The target is a bacterial SnoaL-like domain-containing protein. Its binding site spans a glycine- and proline-rich loop, neighboring tryptophans on a helix, several strands and the C-terminal tail.

Target sequence: MNTLEIANKLVALCKEGKFDEARVLYAPEAVSVEAGGPPGQSREAVGLAAIQAKGEWWTANHEVHSWQVAGPWPHDDRFIVGFKFDVTMKPTKQRFTMEEMALYTVKDGKIVREEFFYSMGQ

Starting binder, a nanobody: EVQLVESGGGLVQPGRSLTLSCAASGSTSGLPVMGWYRQAPGKQRELVAAIIRDSINYADSVKGRFTISRDNAKNSIYLQMNSLRPEDTALYYCARIDVKLGGKTYWGQGTQVTVSS

This is the structural model for those sequences.
Amino acid sequence: MNTLEIANKLVALCKEGKFDEARVLYAPEAVSVEAGGPPGQSREAVGLAAIQAKGEWWTANHEVHSWQVAGPWPHDDRFIVGFKFDVTMKPTKQRFTMEEMALYTVKDGKIVREEFFYSMGQ
Amino acid sequence: EVQLVESGGGLVQPGRSLTLSCAASGSTSGLPVMGWYRQAPGKQRELVAAIIRDSINYADSVKGRFTISRDNAKNSIYLQMNSLRPEDTALYYCARIDVKLGGKTYWGQGTQVTVSS
Repeated sequence: MNTLEIANKLVALCKEGKFDEARVLYAPEAVSVEAGGPPGQSREAVGLAAIQAKGEWWTANHEVHSWQVAGPWPHDDRFIVGFKFDVTMKPTKQRFTMEEMALYTVKDGKIVREEFFYSMGQ
Repeated sequence: EVQLVESGGGLVQPGRSLTLSCAASGSTSGLPVMGWYRQAPGKQRELVAAIIRDSINYADSVKGRFTISRDNAKNSIYLQMNSLRPEDTALYYCARIDVKLGGKTYWGQGTQVTVSS
């Protein structure tokens, strides 16, 4: 699949709420980069297992009330997708909206990098 | 490395007030939940209050008596504890939970609050 075909498939799966299934599009060595984090902690999750572990924690610890997916916006070997989630965080029972943009890099028909961009509203 | 340092605990009589403080090592990025937990002897650690973005939640047992607040300029959170009761006696912990980093959680060492006559 070329970059646009991958982007369209990722967006279609995410619109259906199949966020975990979208990882079939990822290379085993893919890297996920978060917008920020505490001092001394890596913002990167290296490899599909680490990426899946982040997602599993999210799914186990949040109730997703609704979501919106925007895009894709492709350019060369990359594309951008926008996400907006309305969630309740189970450990604290707090409801909030999370909005982020994700930049994906494609190589050899697989996603090799995702990079998230978000603000914490302060 | 993330450090959380609690202060303000002590021994007080029922009905009195205390203010707890938690200073965090600086970070202006990420999606942290900041909160207060407490653990009484022989009990499991329980949530007292938490804040993320503009969202605040309190345990039912402290609603109306405790107030969490945040000072982003000082990377600090506070817990104003009013109308203290003997059942509020516990070791109080400051916590940070990074929801985008797999829920990585950081704890302070705790500050003791004892409410007794």

Numbering is sequential along each chain, with no antibody scheme. All structures and outcomes here are computed predictions, not laboratory measurements. Each trial mutates the working design, the best so far, and only improvements are carried forward.

How does R96I+Y106V compare with the starting design in predicted affinity?

Result: It falls far short. In the binder's CDR3, Arg96 and Tyr106 rest against target Pro38, with Tyr106 also reaching target Gln41. The smaller replacements may cover this loop poorly, but the variant cannot be placed reliably.

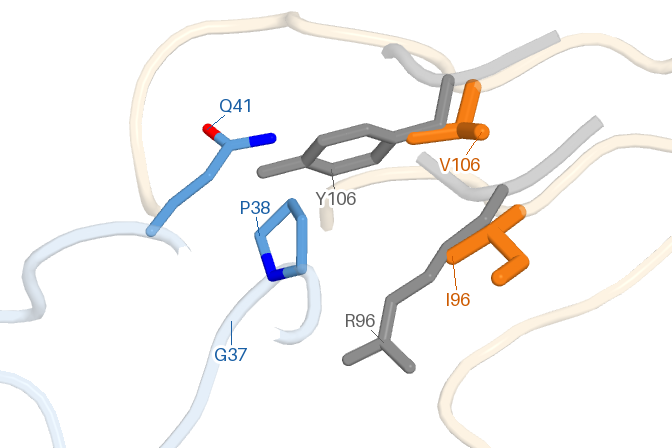
R96I+Y106V near target Gly37, Pro38 and Gln41, with old side chains gray, new ones orange and target residues blue. Dashes in these pictures mark polar contacts in a single prediction; some don't hold up in repeat predictions, and the text doesn't count them.

Claim: K100R+G102A improves predicted binding. Agree or disagree?

Result: Disagree; it is predicted to bind worse. CDR3's Arg100 keeps the lysine's salt bridges to target Glu34 and Glu100 but loses target Met98, while binder Ala102 only grazes the surface. Binder Ser29 and Ser55 also lose hydrogen bonds. Neither mutation can be blamed alone.

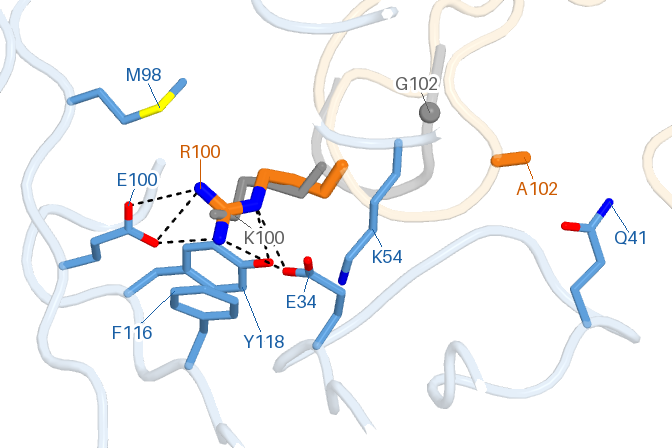
K100R+G102A near target Glu34, Met98, Glu100 and Tyr118.

Is predicted binding lower or higher after D98L?

Result: Much lower. CDR3's Asp98 lies against target Pro38, and with leucine no dependable pose emerges. The aspartate may help shape CDR3, though the contacts do not explain so large a loss.

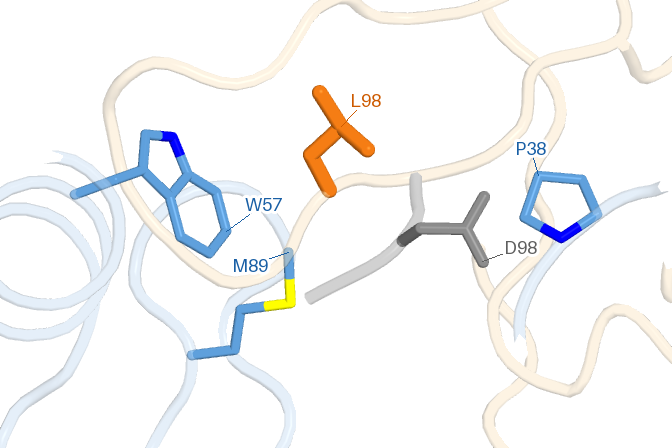
D98L laid onto the earlier pose, near target Pro38, Trp57 and Met89.

Should I expect P32Y+A50S to leave binding intact, or change it?

Result: Expect a change for the better, and this becomes the working design. In CDR1, Pro32 only brushes target Met120, whereas Tyr32 lies against the tail at Gly121 and Gln122. In CDR2, Ser50 adds a hydroxyl and hydrogen-bonds to target Gln94, which alanine bonds through its backbone. Either mutation could supply the gain.

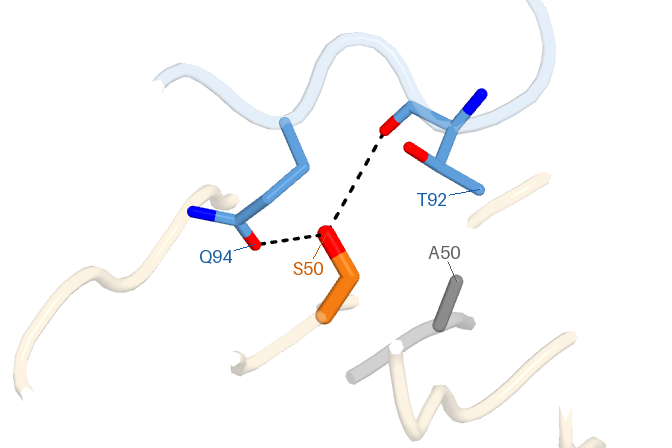
A50S beside target Thr92 and Gln94.

How does I51K compare with the working design in predicted affinity?

Result: It matches closely and is not kept. Position 51 in CDR2 bonds to target Gln94 through its backbone both before and after, which probably explains why the side chain matters little.

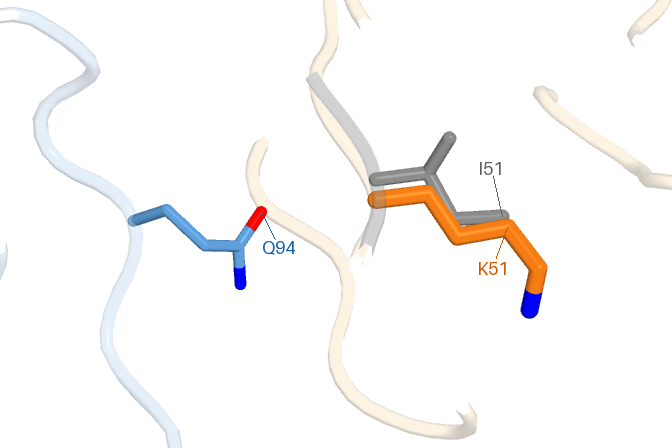
I51K beside target Gln94.

Claim: Y32K+Y106W makes a better binder in the model. Agree or disagree?

Result: Disagree; modelled binding is worse. Binder Lys32 loses the tyrosine's hold on target Gly121 and Gln122, and binder Gly30 and Arg70 also let go of the tail. Binder Trp106 still meets target Pro38. The loosened tail is a plausible cause, although the mutations are not tested separately.

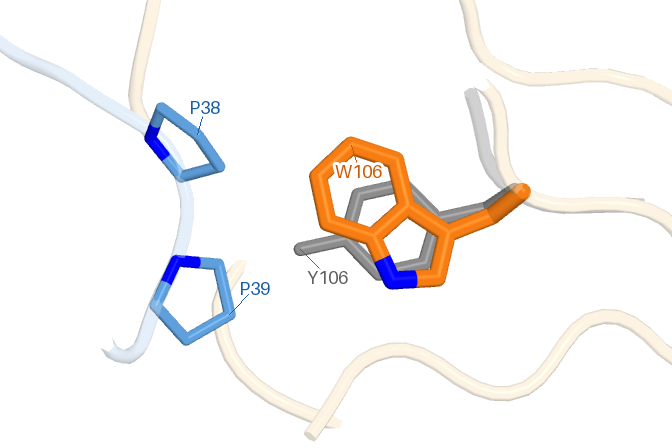
Y106W beside target Pro38 and Pro39.

Does L101F lower or raise predicted binding?

Result: It raises it, and the mutation is kept. CDR3's Leu101 touches target Glu34 and Pro38, with a backbone hydrogen bond to Gln41. Phenylalanine lies against those residues and also target Gly36, Gly37 and Arg43. Its broad, flat ring probably suits the backbone that glycines leave exposed.

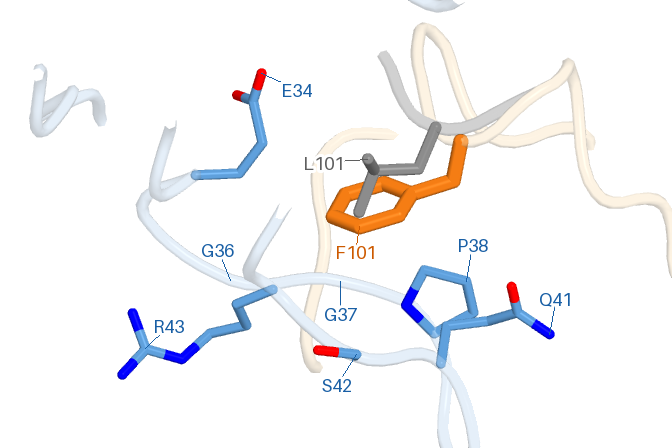
L101F among target Glu34, Gly36, Gly37, Pro38 and Arg43.

Should I expect K100R+G102F to preserve binding or alter it?

Result: Expect it to worsen. Binder Arg100 retains the salt bridges, trading target Trp58 for Met98. Binder Phe102 settles against target Ala53, Lys54 and Trp57, where glycine hardly reaches, but binder Phe101 loses target Gly36, Gly37 and Pro38. The new contacts may come at the expense of more useful ones.

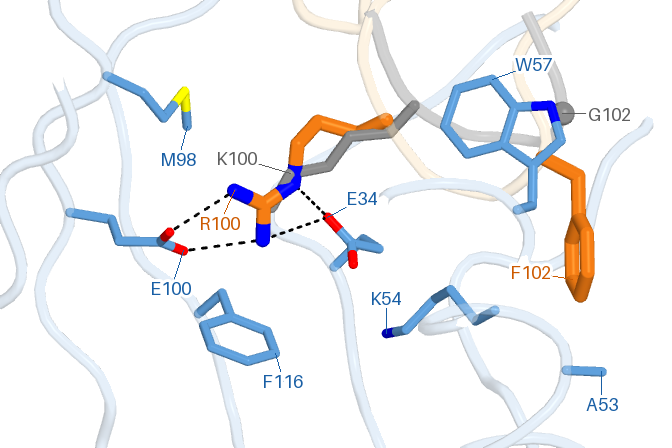
K100R+G102F near target Glu34, Ala53, Lys54, Trp57 and Glu100.

How does the predicted affinity of S50A+F101L compare with the working design's?

Result: It falls far below. Both mutations restore starting residues. Binder Ala50 gives up hydrogen bonds to target Thr92 and Gln94, and binder Leu101 keeps only target Glu34 from the ring's broad footprint. This fits the earlier benefit of phenylalanine, leaving serine's share uncertain.

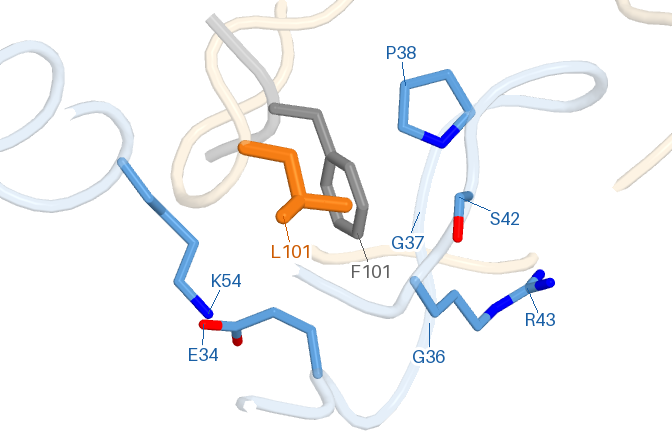
F101L near target Glu34, Gly36, Gly37 and Pro38.

Claim: N57Y+K100R strengthens predicted binding. Agree or disagree?

Result: Disagree; it is about equal and is not kept. CDR2's Tyr57 stays against target Lys93 but loses the asparagine's contacts with target Thr92 and Gln94, while binder Ser50 and Ser55 gain hydrogen bonds to that glutamine. Binder Arg100 again preserves the salt bridges. Gains and losses may cancel.

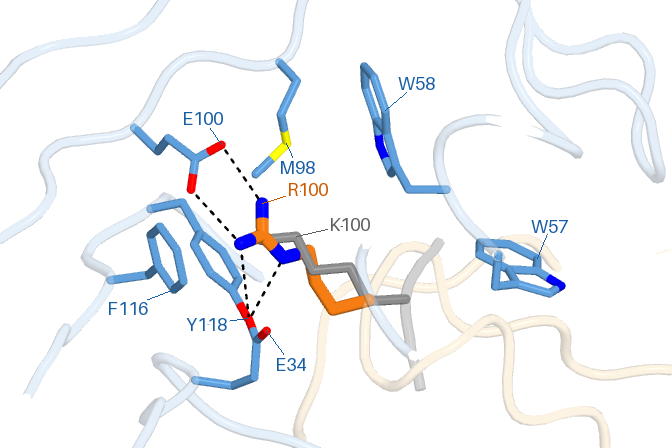
K100R among target Glu34, Trp58, Met98, Glu100 and Tyr118.

Is modelled binding lower or higher after S27V+L31F?

Result: Far lower. In CDR1, Val27 still meets target Pro39, and Phe31 adds target Phe96 to the leucine's Met98 and Tyr118 contacts. However, binder Ser29 and Gly30 lose their hydrogen bonds to target Gly37 and Gly121, suggesting that the added bulk displaces CDR1.

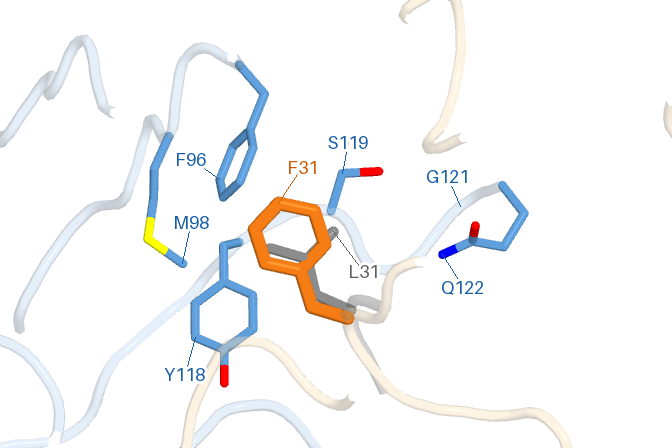
L31F near target Phe96, Met98 and Tyr118.

Should I expect binding to stay the same after I52L+N57Y, or change?

Result: Expect it to improve, and both mutations are carried forward. In CDR2, Leu52 touches target Gln94 and Phe96 as isoleucine does, and Tyr57 again keeps only target Lys93. Binder Ser50 and Ser55 gain hydrogen bonds to target Gln94, and binder Arg53 to target Gly121, so CDR2 may sit better overall. The earlier N57Y trial includes K100R, so it does not isolate the leucine's role.

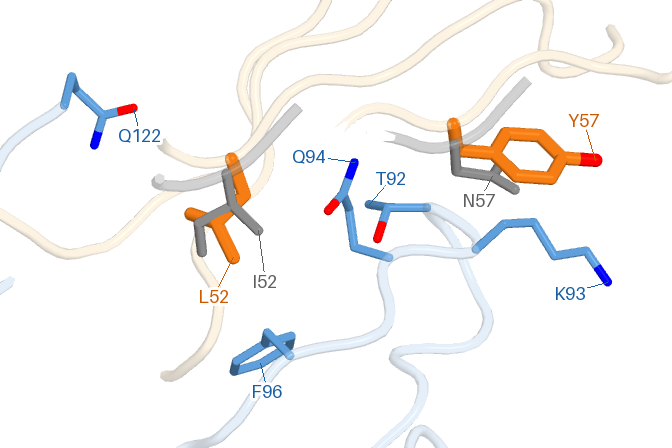
I52L+N57Y beside target Lys93, Gln94 and Phe96.

Claim: S50Q+D98W is predicted to bind better than the working design. Agree or disagree?

Result: Disagree; predicted binding is weaker. Binder Gln50 still hydrogen-bonds to target Thr92 and Gln94, and binder Trp98 spreads beyond target Pro38 to Gly37 and Pro39. Yet binder Val33, Tyr37 and Leu47 lose contacts at target Pro91 and Thr92, perhaps because the larger side chains push that loop away.

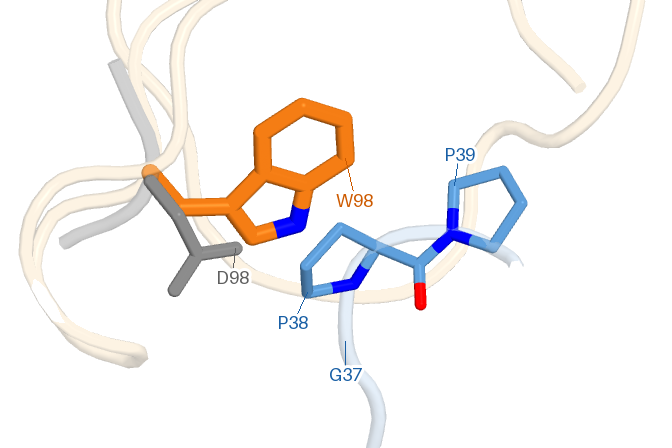
D98W beside target Gly37, Pro38 and Pro39.

Does predicted binding fall or rise with L52I+F101L?

Result: It falls steeply. Binder Ile52 loses target Phe96, and binder Leu101 loses target Gly36, Gly37 and Arg43, though its backbone bonds to target Gln41. The ring again seems valuable, but both reversions may contribute.

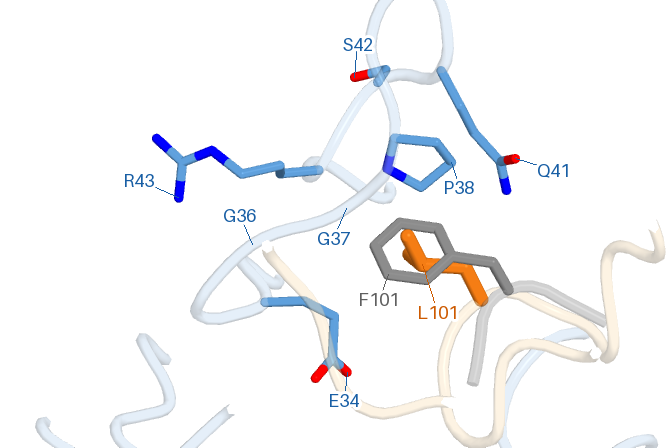
F101L near target Gly36, Gly37, Gln41 and Arg43.

Should I expect R53F to leave binding intact, or change it?

Result: Expect a large change for the worse. CDR2's Arg53 hydrogen-bonds to the backbone of target Ser119 and Gly121. Phenylalanine touches target Met120 and Gly121 but cannot donate those bonds, and binder Tyr32 and Arg70 lose contacts with target Gln122. The tail appears to need a polar partner here.

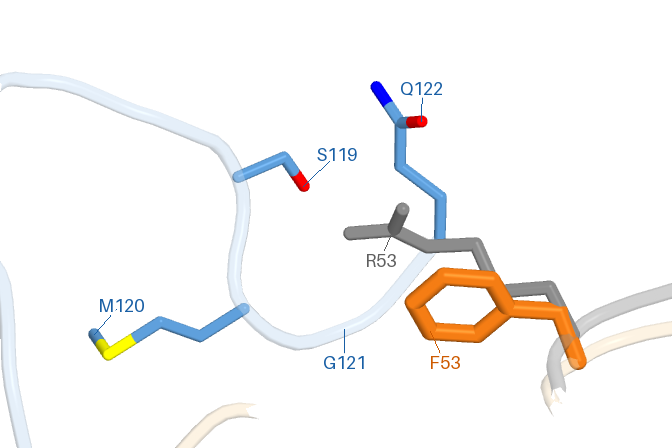
R53F beside target Ser119, Met120, Gly121 and Gln122.

How does S27V+G30L compare with the working design in computed affinity?

Result: It falls far short. In CDR1, Leu30 presses on target Gly36, Gly37, Pro38 and Met120, a region glycine only skims. Binder Val27 loses the serine's contact with target Pro39, and binder Ser29, Arg53 and Arg70 lose hydrogen bonds to the target backbone. Crowding may be responsible, from either mutation or both.

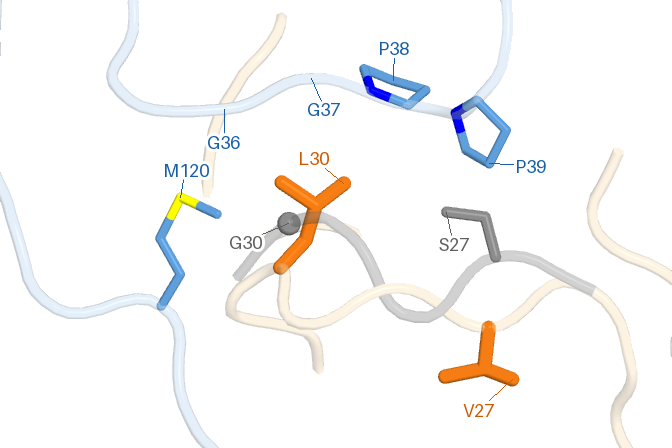
S27V+G30L near target Gly36, Gly37, Pro38, Pro39 and Met120.

The best design overall carries P32Y+A50S+I52L+N57Y+L101F. It is predicted to bind far better than the start, with a confidently modelled interface.

Final sequence: EVQLVESGGGLVQPGRSLTLSCAASGSTSGLYVMGWYRQAPGKQRELVASILRDSIYYADSVKGRFTISRDNAKNSIYLQMNSLRPEDTALYYCARIDVKFGGKTYWGQGTQVTVSS

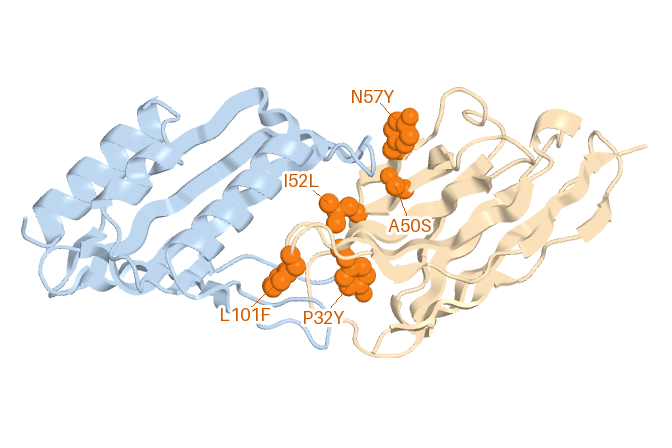
The final complex, with the target pale blue, the binder pale orange and side chains that differ from the start as orange spheres.

What does this target want from a binder?

In CDR3, the predictions most clearly favor a phenylalanine ring at 101 against the target's glycine-rich loop. They also favor keeping Asp98 and the Arg96 and Tyr106 pair. A positive side chain at binder position 100 consistently pairs with target Glu34 and Glu100, and no variant with arginine there improves on lysine.

Along the target stretch from Thr92 to Phe96, the favored CDR2 combines a small hydrogen-bonding Ser50, an aliphatic Leu52 and an aromatic Tyr57, though none is tested alone. At the target's tail, the predictions favor binder Arg53 as a hydrogen-bond donor and, less certainly, an aromatic Tyr32.

The predictions argue against replacing binder Arg53 or Asp98 with hydrophobic residues, and against the combinations that add bulk at binder positions 27, 30, 31 or 102. Larger side chains often gain local contacts while their neighbors lose theirs, so a mutation is best judged across the whole interface.